An arginine projects from a helix of the target, an HMA domain-containing protein from Bacteroidota, close to a pair of cysteines separated by two glycines. The binder is an antibody Fv directed at this surface. All structures and binding effects described here are computed, and none has been measured.

Target: MKTSKFKTNAKCGGCVARIGEKLDKMIPGQQWDIDLTTPERILTVTSDEPDDKIVAAVVDAGYKAEKL

Starting Fv: VH: EVQLVQSGAEVKKPGESLKISCKGSGYTSNRYYIGWVRQMPGKGLEWMGYIAMSRLGARYSEKFKVQVTISADKSISTAYLQWSSLKASDTAMYYCARASLLSGYDFAYDVWGQGTLVTVSS VL: DIVMTQTPLSLSVTPGQPASISCRSSQSVVDPAGYTYLHWYLQKPGQSPQLLIYEVSNRASGVPDRFSGSGSGTDFTLKISRVEAEDVGVYYCMQDLEVPHTFGQGTKVEIK

Modelled complex:
């Protein structure tokens, strides 16, 4: 298990829900969160998944992620 | 079934403090936020702010940011709206509403409390 | 802040006739993935607001198909194909793309 952080372009609750749909398929148990209160809209993920797979899931939802 | 039950009507005097509550039930996850909406007598809806239940982060309309505090106790699925010193101009109906952060829901404030009438008069 | 402007502010309708309410946003309510965060609410007399239409055109659960929404960019419309007595109340458009979330001024619909 490792914790990774990503800057995202999520803006709203709907963005979080759509990203979460993709992430929940690969990271069951809600081991991620997106903080909409910061300018960077930081996605925090605790999992065994590679960073590239996490970024791909965010992109598949229609958004962007950049590893911090 | 998701429900929001608000605390009862309040009659207060200017300068008094007040904390009203919004208790949720029927949730399967903490991935939602609770918004607070003011409706002054005979007026429209005004969004005051929300609190995200997962990490208890709050965001405010600039108009209300220094006038109220939004908080929650996620162990009992309850959000709060709080004034340290009420004014007569705070007389209004206050609604709480839930927005889900999960896919498969309506992606809007889809569940509303019944409202809490707050009357502030000398 | 995104300002939501409704027209008309009041509407008196003969039962069975159509009604149309316009909502304009002062800036785009579209997210980076192309989804539009424009919603419609009805507040019946003495009741809490209720969701009617989410994301421009999707009816909420239990909402009759005489209600429809349309629009894009910054111009949106709610239509009621045949107004019934139970449709009286105040209709609000709302955006929740950006904080602060904002409502339009409301459109009061009455039966004449």
């Amino acid at each position: 298990m490792k914790t990774s952080k990503f800057k995202t372009n999520a803006k709203c609750g709907g963005c979080v829900a759509r990203i979460g749909e993709k992430l929940d398929k690969m990271i069951p148990g809600q081991q991620w969160d997106i903080d909409l209160t910061t300018p960077e809209r930081i996605l925090t993920v605790t999992s065994d998944e590679p960073d590239d797979k996490i970024v791909a899931a965010v992109v598949d939802a229609g958004y962007k992620a950049e590893k911090l | 079934e998701v429900q929001l039950v608000q605390s009862g009507a309040e009659v207060k005097k200017p300068g008094e403090s007040l904390k009203i509550s919004c208790k949720g039930s029927g949730y399967t996850s903490n991935r939602y936020y609770i918004g607070w909406v003011r409706q002054m007598p005979g007026k429209g809806l005004e969004w005051m702010g929300y609190i995200a239940m997962s990490r208890l982060g709050a965001r405010y309309s600039e108009k209300f940011k220094v006038q109220v505090t939004i908080s929650a106790d996620k162990s009992i699925s309850t959000a709060y709206l709080q004034w340290s010193s009420l004014k007569a101009s705070d007389t209004a109906m206050y609604y709480c509403a839930r927005a889900s952060l999960l896919s498969g829901y309506d992606f809007a404030y889809d569940v509303w409390g019944q409202g809490t009438l707050v009357t502030v008069s000398s | 802040d995104i300002v939501m402007t409704q027209t008309p502010l009041s509407l008196s309708v003969t039962p069975g006739q159509p009604a149309s309410i316009s909502c304009r946003s002062s800036q785009s309510v579209v997210d980076p993935a192309g989804y539009t965060y424009l919603h419609w609410y009805l507040q019946k007399p003495g009741q809490s607001p209720q969701l009617l239409i989410y994301e421009v055109s999707n009816r909420a659960s239990g909402v009759p198909d005489r209600f429809s929404g349309s629009g894009s960019g910054t111009d949106f419309t709610l239509k009621i194909s045949r107004v019934e007595a139970e449709d009286v109340g105040v209709y609000y458009c709302m955006q929740d793309l950006e904080v602060p979330h904002t409502f339009g001024q409301g459109t009061k619909v009455e039966i004449k």

Binder residues are marked HC (heavy chain) or LC (light chain), and unmarked residues belong to the target. Numbering is sequential along each chain. Each variant is compared with its parent, the best design so far.

## Variant 1

HC Tyr33, in CDR-H1, only grazes the target's Gly13. What happens with HC Y33W?

The substitution is predicted to improve binding, and this variant becomes the parent. The tryptophan rests against Cys12, Gly13 and Leu36. Its larger ring probably fills spare space, outweighing the loss of hydrogen bonds from HC Ser54 to Asp33 and from LC Tyr37 to the Cys15 backbone.

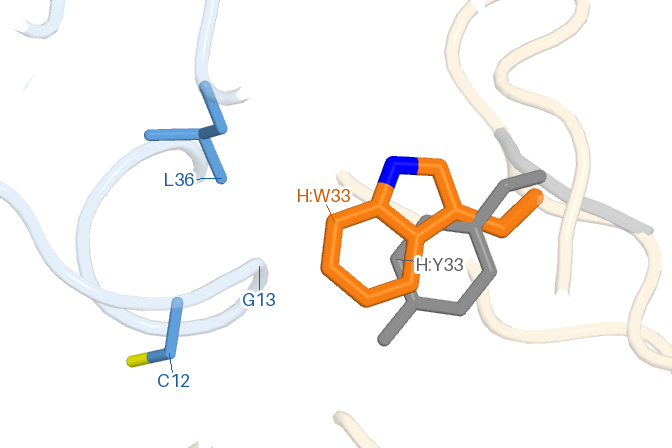
HC Y33W, with the old side chain gray, the new one orange, and target Cys12, Gly13 and Leu36 blue. Throughout, dashed lines are the polar contacts of just the one model drawn; the text counts only contacts that most of the models share.

## Variant 2

HC Leu101 in CDR-H3 contacts Gly13, while LC Ala33 in CDR-L1 lies against Gly62 and Tyr63. How does HC L101S/LC A33T fare?

Predicted binding is greatly reduced, and the parent stays. No reliable complex emerges. Serine may give up useful nonpolar contact, or branched threonine may crowd the target loop.

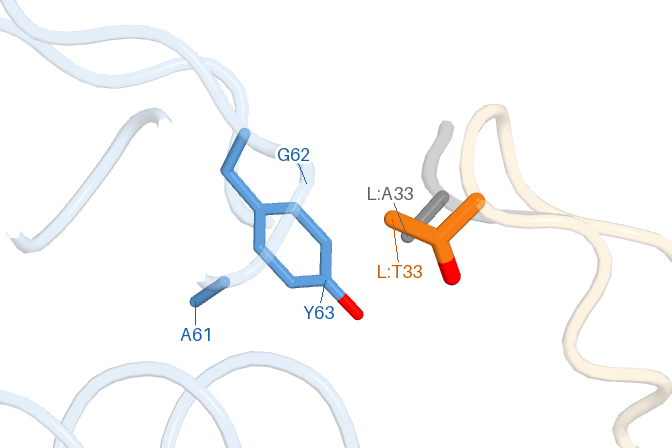
LC A33T overlaid on the parent's pose, near Ala61, Gly62 and Tyr63.

## Variant 3

In CDR-H2, HC Ser54 brushes Asp33, and HC Arg55 forms salt bridges with Asp33 and Asp35. What does HC S54G/R55N do?

The pair is predicted to be neutral and is not kept. Glycine makes no lasting contact, while asparagine hydrogen-bonds to Asp33. HC Arg31 also trades its bond to the Trp32 backbone for a salt bridge with Asp24. These gains may offset the lost bridges.

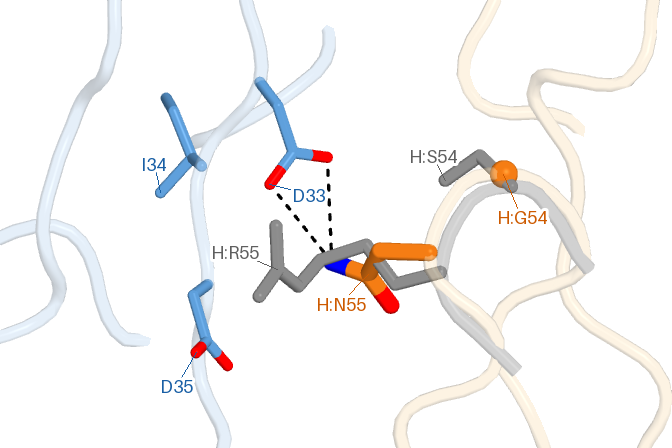
HC S54G/R55N beside Asp33, Ile34 and Asp35.

## Variant 4

LC Asp31 in CDR-L1 touches Cys15 and hydrogen-bonds to Tyr63, while HC Arg55 pairs with Asp33 and Asp35. What follows from HC R55N/LC D31M?

This variant is predicted to impair binding severely and is dropped, with no dependable pose. Since HC R55N was tolerated in variant 3, suspicion falls on methionine, which cannot reproduce the carboxylate's hydrogen bonding.

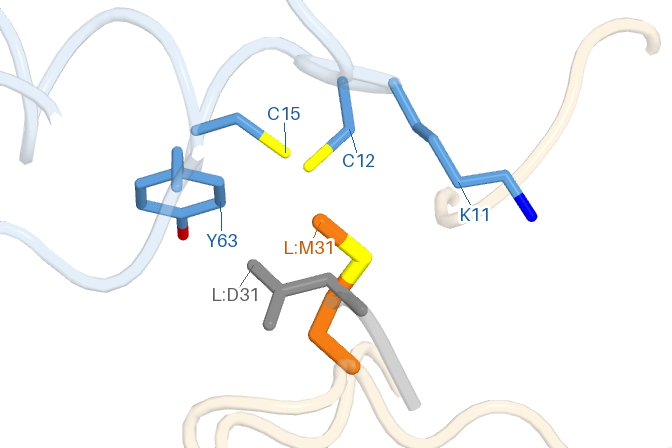
LC D31M overlaid on the parent's pose, near Cys12, Cys15 and Tyr63.

## Variant 5

HC Arg31 in CDR-H1 lies along Gln30 and Trp32, bonding to the latter's backbone. LC Tyr35 in CDR-L1 leans on Arg18. How does HC R31M/LC Y35W compare?

It is predicted to be strongly deleterious and is discarded. The Fv cannot be placed with confidence. Either the loss of arginine's hydrogen-bond donors or extra bulk beside Arg18 could be responsible.

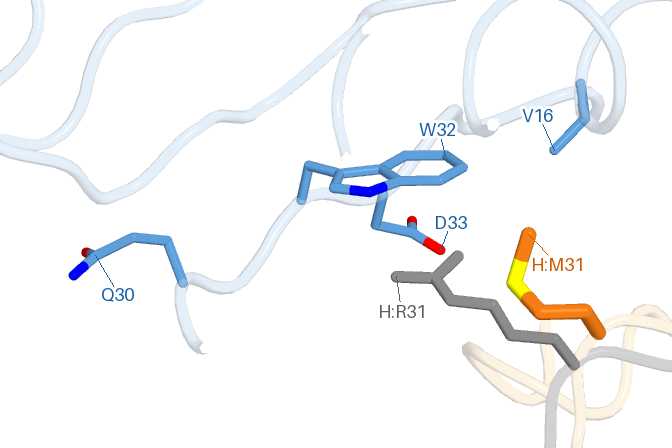
HC R31M near Val16, Gln30, Trp32 and Asp33.

## Variant 6

LC Asp31 meets Cys15 and Tyr63. What is the effect of LC D31E, which keeps the charge and adds a methylene?

Predicted binding is sharply reduced, so aspartate stays. Glutamate retains those contacts, and HC Ser54 regains its bond to Asp33. However, HC Arg31 loses Gln30, HC Trp33 loses Cys12, and LC Pro32 loses Asn9. In this parent, the longer side chain may nudge the whole interface out of register.

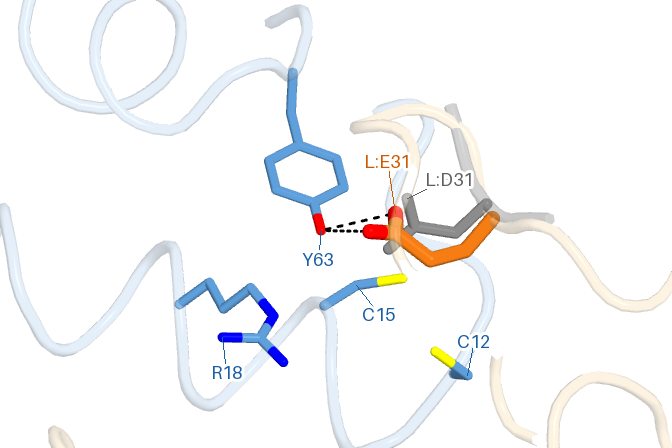
LC D31E among Cys12, Cys15, Arg18 and Tyr63.

## Variant 7

HC Tyr50 in CDR-H2 just reaches Leu36. LC Tyr37 in CDR-L1 covers Cys12 and Gly14 and hydrogen-bonds to Arg18. What if HC Y50F/LC Y37F removes both hydroxyls?

The pair is predicted to impair binding greatly and is set aside. LC Phe37 keeps its packing but loses the Arg18 bond, and HC Phe50 has no stable contact. Depriving Arg18 of a polar partner is a plausible cause, though neither substitution is tested alone.

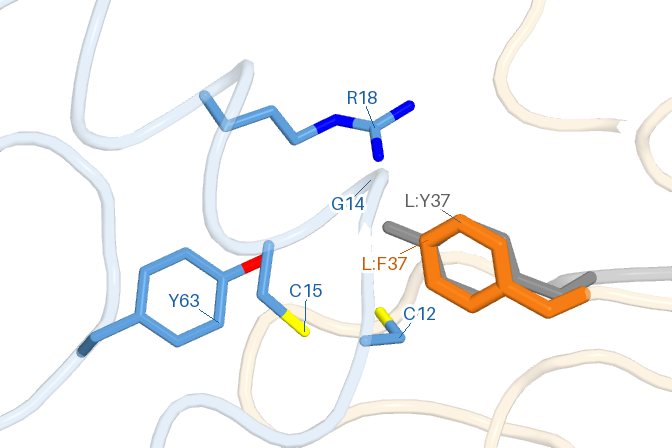
LC Y37F near Cys12, Gly14 and Arg18.

## Variant 8

HC Phe107 in CDR-H3 sits over Gly13 and Gly14. What does HC F107H change?

Predicted binding is essentially unchanged, and the parent remains. Histidine touches only Gly14, while the hydrogen bonds lost in variant 1 return. A fully nonpolar ring seems unnecessary here.

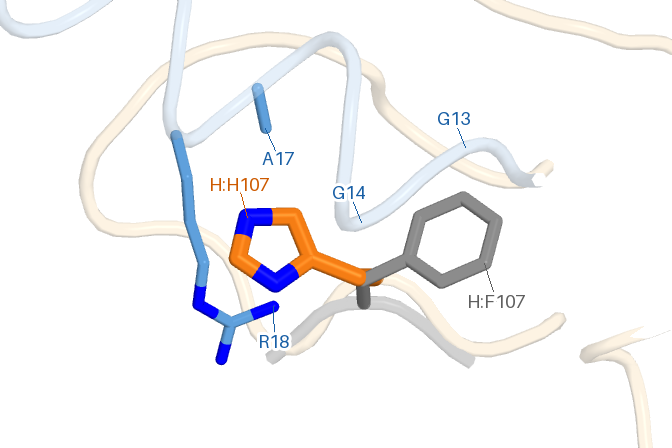
HC F107H beside Gly13, Gly14, Ala17 and Arg18.

## Variant 9

HC Arg31 hydrogen-bonds to the Trp32 backbone, and LC Asp31 to Tyr63. How does HC R31P/LC D31L perform?

It is predicted to be highly deleterious and is not retained. There is no trustworthy pose to inspect. Neither new side chain can supply the old hydrogen bond, and proline may also distort CDR-H1.

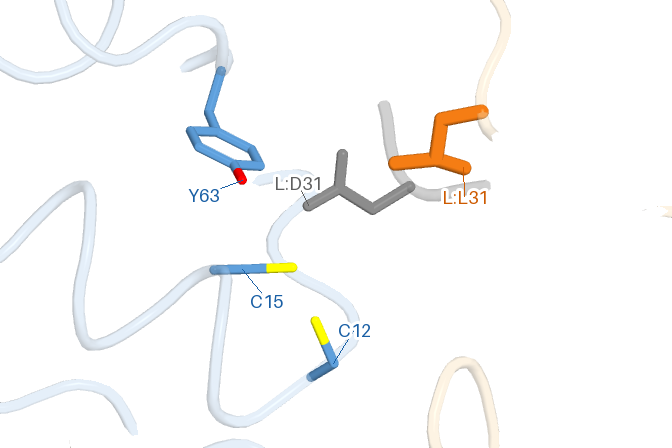
LC D31L overlaid on the parent's pose, near Cys12, Cys15 and Tyr63.

## Variant 10

HC Arg55 bridges to Asp33 and Asp35, and HC Ser103 in CDR-H3 touches Glu21. What comes of HC R55N/S103E?

The combination is predicted to be neutral, leaving the parent in place. Asparagine bonds to Asp33 and the Ile34 backbone, and HC Ser54 bonds to Asp33. These interactions may balance the lost bridges and any repulsion between HC Glu103 and Glu21.

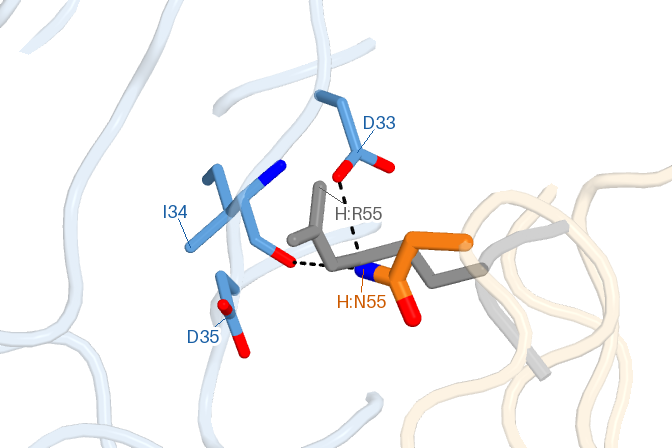
HC R55N beside Asp33, Ile34 and Asp35.

## Variant 11

HC Phe107 contacts Gly13 and Gly14, while LC Tyr37 contacts Cys12, Gly14 and Arg18. What happens when HC F107N/LC Y37E replaces both rings?

Predicted binding is improved, making this the new parent. LC Glu37 still touches Cys12 and forms a salt bridge with Arg18, as LC Asp31 now does too. HC Asn107 touches Gly14, HC Ser54 bonds to Asp33, and HC Arg31 leaves Gln30. Better charge pairing around Arg18 is a likely explanation, although this variant cannot separate the two substitutions.

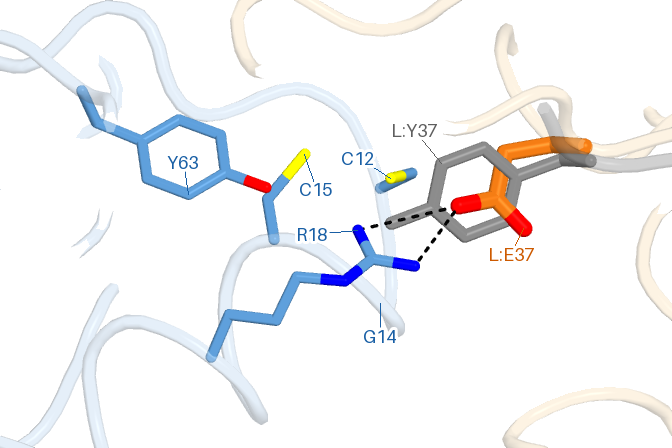
LC Y37E near Cys12, Gly14 and Arg18.

## Variant 12

LC Asp31 now engages Cys15, Arg18 and Tyr63, and LC Leu97 in CDR-L3 rests on Lys11 and Cys12. How does LC D31E/L97V fare?

It is predicted to be neutral and is not adopted. Glutamate keeps the aspartate's contacts and adds Cys12, which valine gives up. LC Glu98 loses its packing against Lys11. The contrast with variant 6 suggests that context matters: the new arrangement around Arg18, or the smaller valine, may accommodate the extra length.

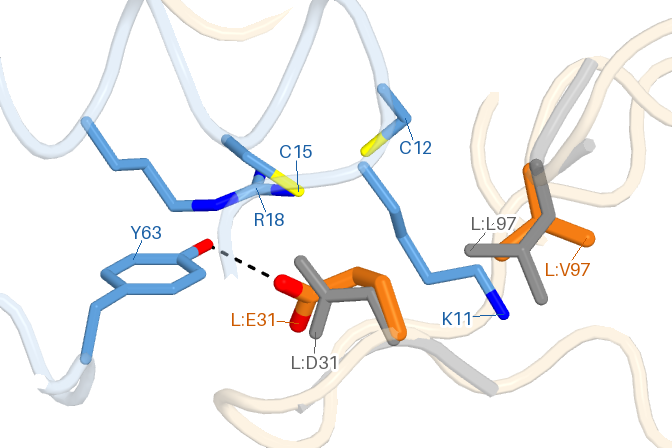
LC D31E/L97V among Lys11, Cys12, Cys15, Arg18 and Tyr63.

## Variant 13

LC Ala33 adjoins Gly62 and Tyr63, and LC Leu97 adjoins Lys11 and Cys12. What is the result of LC A33Q/L97Y?

Predicted binding is much reduced, and the parent stands. Both residues keep their partners, and glutamine adds a bond to the Ala61 backbone, but LC Pro32 loses Asn9 and Lys11. The added bulk may lever CDR-L1 away from the target.

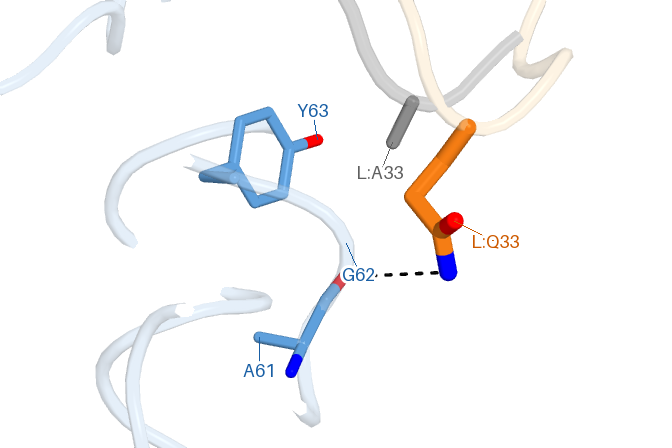
LC A33Q beside Ala61, Gly62 and Tyr63.

## Variant 14

HC Asn107 touches Gly14. What does restoring phenylalanine with HC N107F do?

The reversal leaves predicted binding about the same, so asparagine stays. The ring reaches Gly14 and Ala17, while HC Trp33 loses Cys12. This points to LC Y37E as the main source of the gain in variant 11.

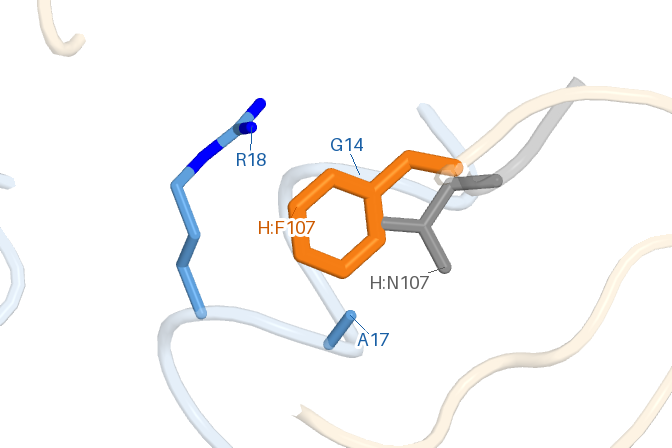
HC N107F near Gly14, Ala17 and Arg18.

## Variant 15

With HC Asn107 against Gly14 and LC Ala33 against Gly62 and Tyr63, how does HC N107L/LC A33P compare?

The pair is predicted to impair binding and is dropped. Leucine contacts Ala17 instead of Gly14. Proline keeps alanine's partners, but LC Asp31 loses its packing against Tyr63. Proline may reshape CDR-L1, though a contribution from leucine cannot be excluded.

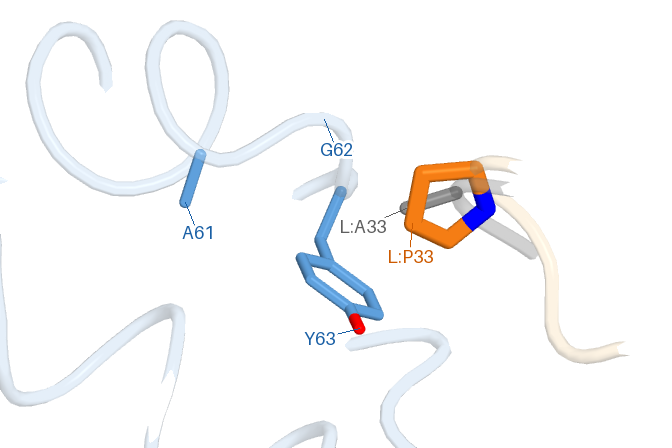
LC A33P beside Ala61, Gly62 and Tyr63.

## Variant 16

LC Glu55 in CDR-L2 forms a salt bridge with Arg18. What follows from LC E55Y?

The substitution is predicted to be neutral and is not carried forward. Tyrosine hydrogen-bonds to Arg18, which probably suffices while LC Asp31 and LC Glu37 supply negative charge.

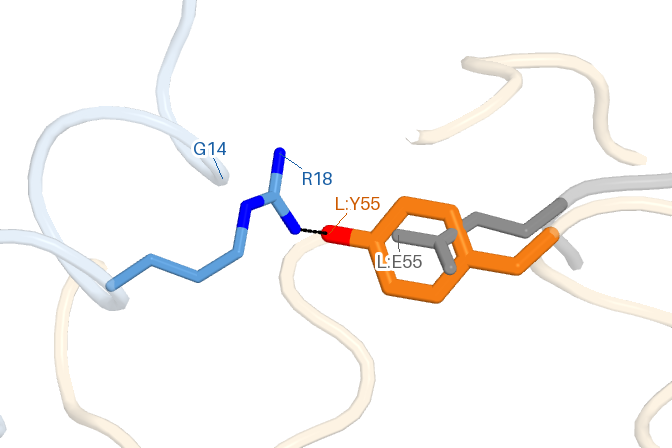
LC E55Y near Gly14 and Arg18.

## Variant 17

HC Arg55 pairs with Asp33 and Asp35, while HC Leu102 in CDR-H3 skims Ala17. What does HC R55N/L102E do?

It is predicted to be beneficial and becomes the parent. Asparagine hydrogen-bonds to Asp33, and glutamate lies near the similarly charged Asp24. These contacts do not explain the gain, and neither substitution can be credited alone.

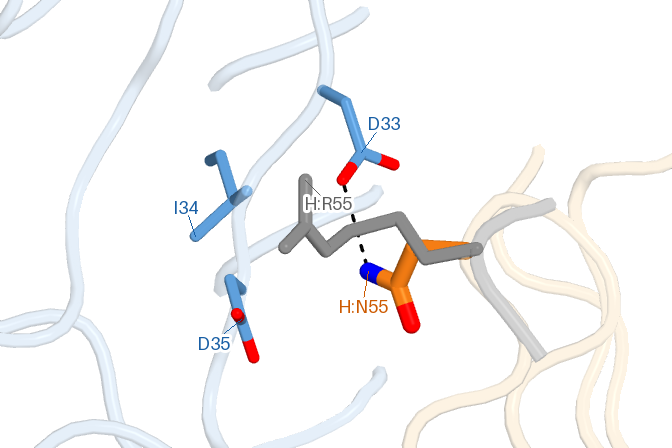
HC R55N alongside Asp33, Ile34 and Asp35.

## Variant 18

HC Arg31 now bridges to Asp24, bonds to the Gly29 backbone and rests on Trp32. LC Pro32 in CDR-L1 nestles among Asn9, Lys11 and Tyr63. How does HC R31F/LC P32T fare?

Predicted binding is greatly reduced, and the parent is kept. The modelled placement is uncertain. Phenylalanine cannot make arginine's polar contacts, and threonine may loosen a loop shaped by proline. Either could account for the loss.

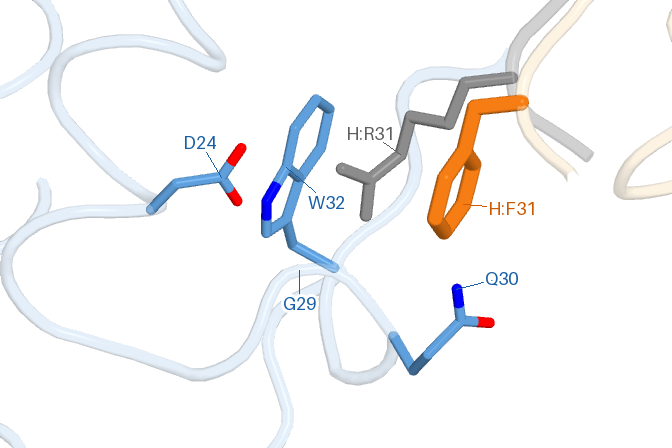
HC R31F overlaid on the parent's pose, near Asp24, Gly29 and Trp32.

## What the predictions favor

The best design is variant 17, which carries HC Y33W/R55N/L102E/F107N and LC Y37E. It is predicted to bind far better than the starting Fv, and its interface is modelled with confidence.

Final Fv: VH: EVQLVQSGAEVKKPGESLKISCKGSGYTSNRYWIGWVRQMPGKGLEWMGYIAMSNLGARYSEKFKVQVTISADKSISTAYLQWSSLKASDTAMYYCARASLESGYDNAYDVWGQGTLVTVSS VL: DIVMTQTPLSLSVTPGQPASISCRSSQSVVDPAGYTELHWYLQKPGQSPQLLIYEVSNRASGVPDRFSGSGSGTDFTLKISRVEAEDVGVYYCMQDLEVPHTFGQGTKVEIK

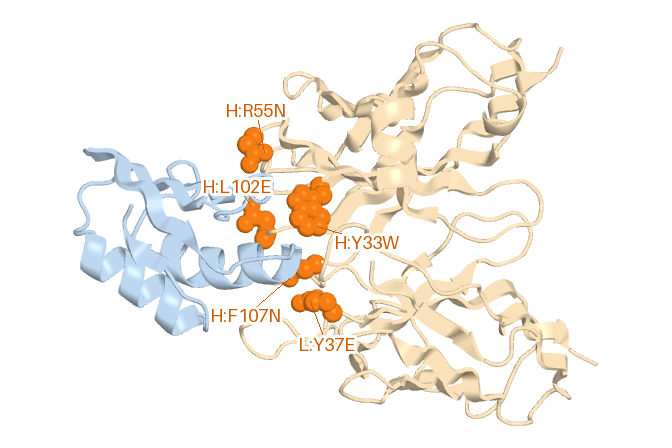
The final complex, with the target pale blue, the binder pale orange, and side chains that differ from the start as orange spheres.

The predictions favor acidic side chains around Arg18 and close packing over Cys12 and Gly13. Glutamate at LC 37 and aspartate at LC 31 supply the charge, with the latter also bonding to Tyr63. Tryptophan at HC 33 supplies a broad ring that reaches Leu36, while HC Leu101 covers Gly13 and Val16.

They also favor keeping HC Arg31 for its polar contacts, and compact LC Pro32 and LC Ala33 against Tyr63, although that evidence comes from paired substitutions. There is more freedom at HC 107 (phenylalanine, histidine or asparagine), HC 55 (arginine or asparagine) and LC 55 (glutamate or tyrosine).

The computed results argue against nonpolar replacements at LC 31, LC 37 or HC 31, and against enlarging LC 33 and LC 97 together. Even lengthening LC Asp31 to glutamate is tolerated in only one of the two settings tried, so a conservative substitution still has to be judged together with its neighbors.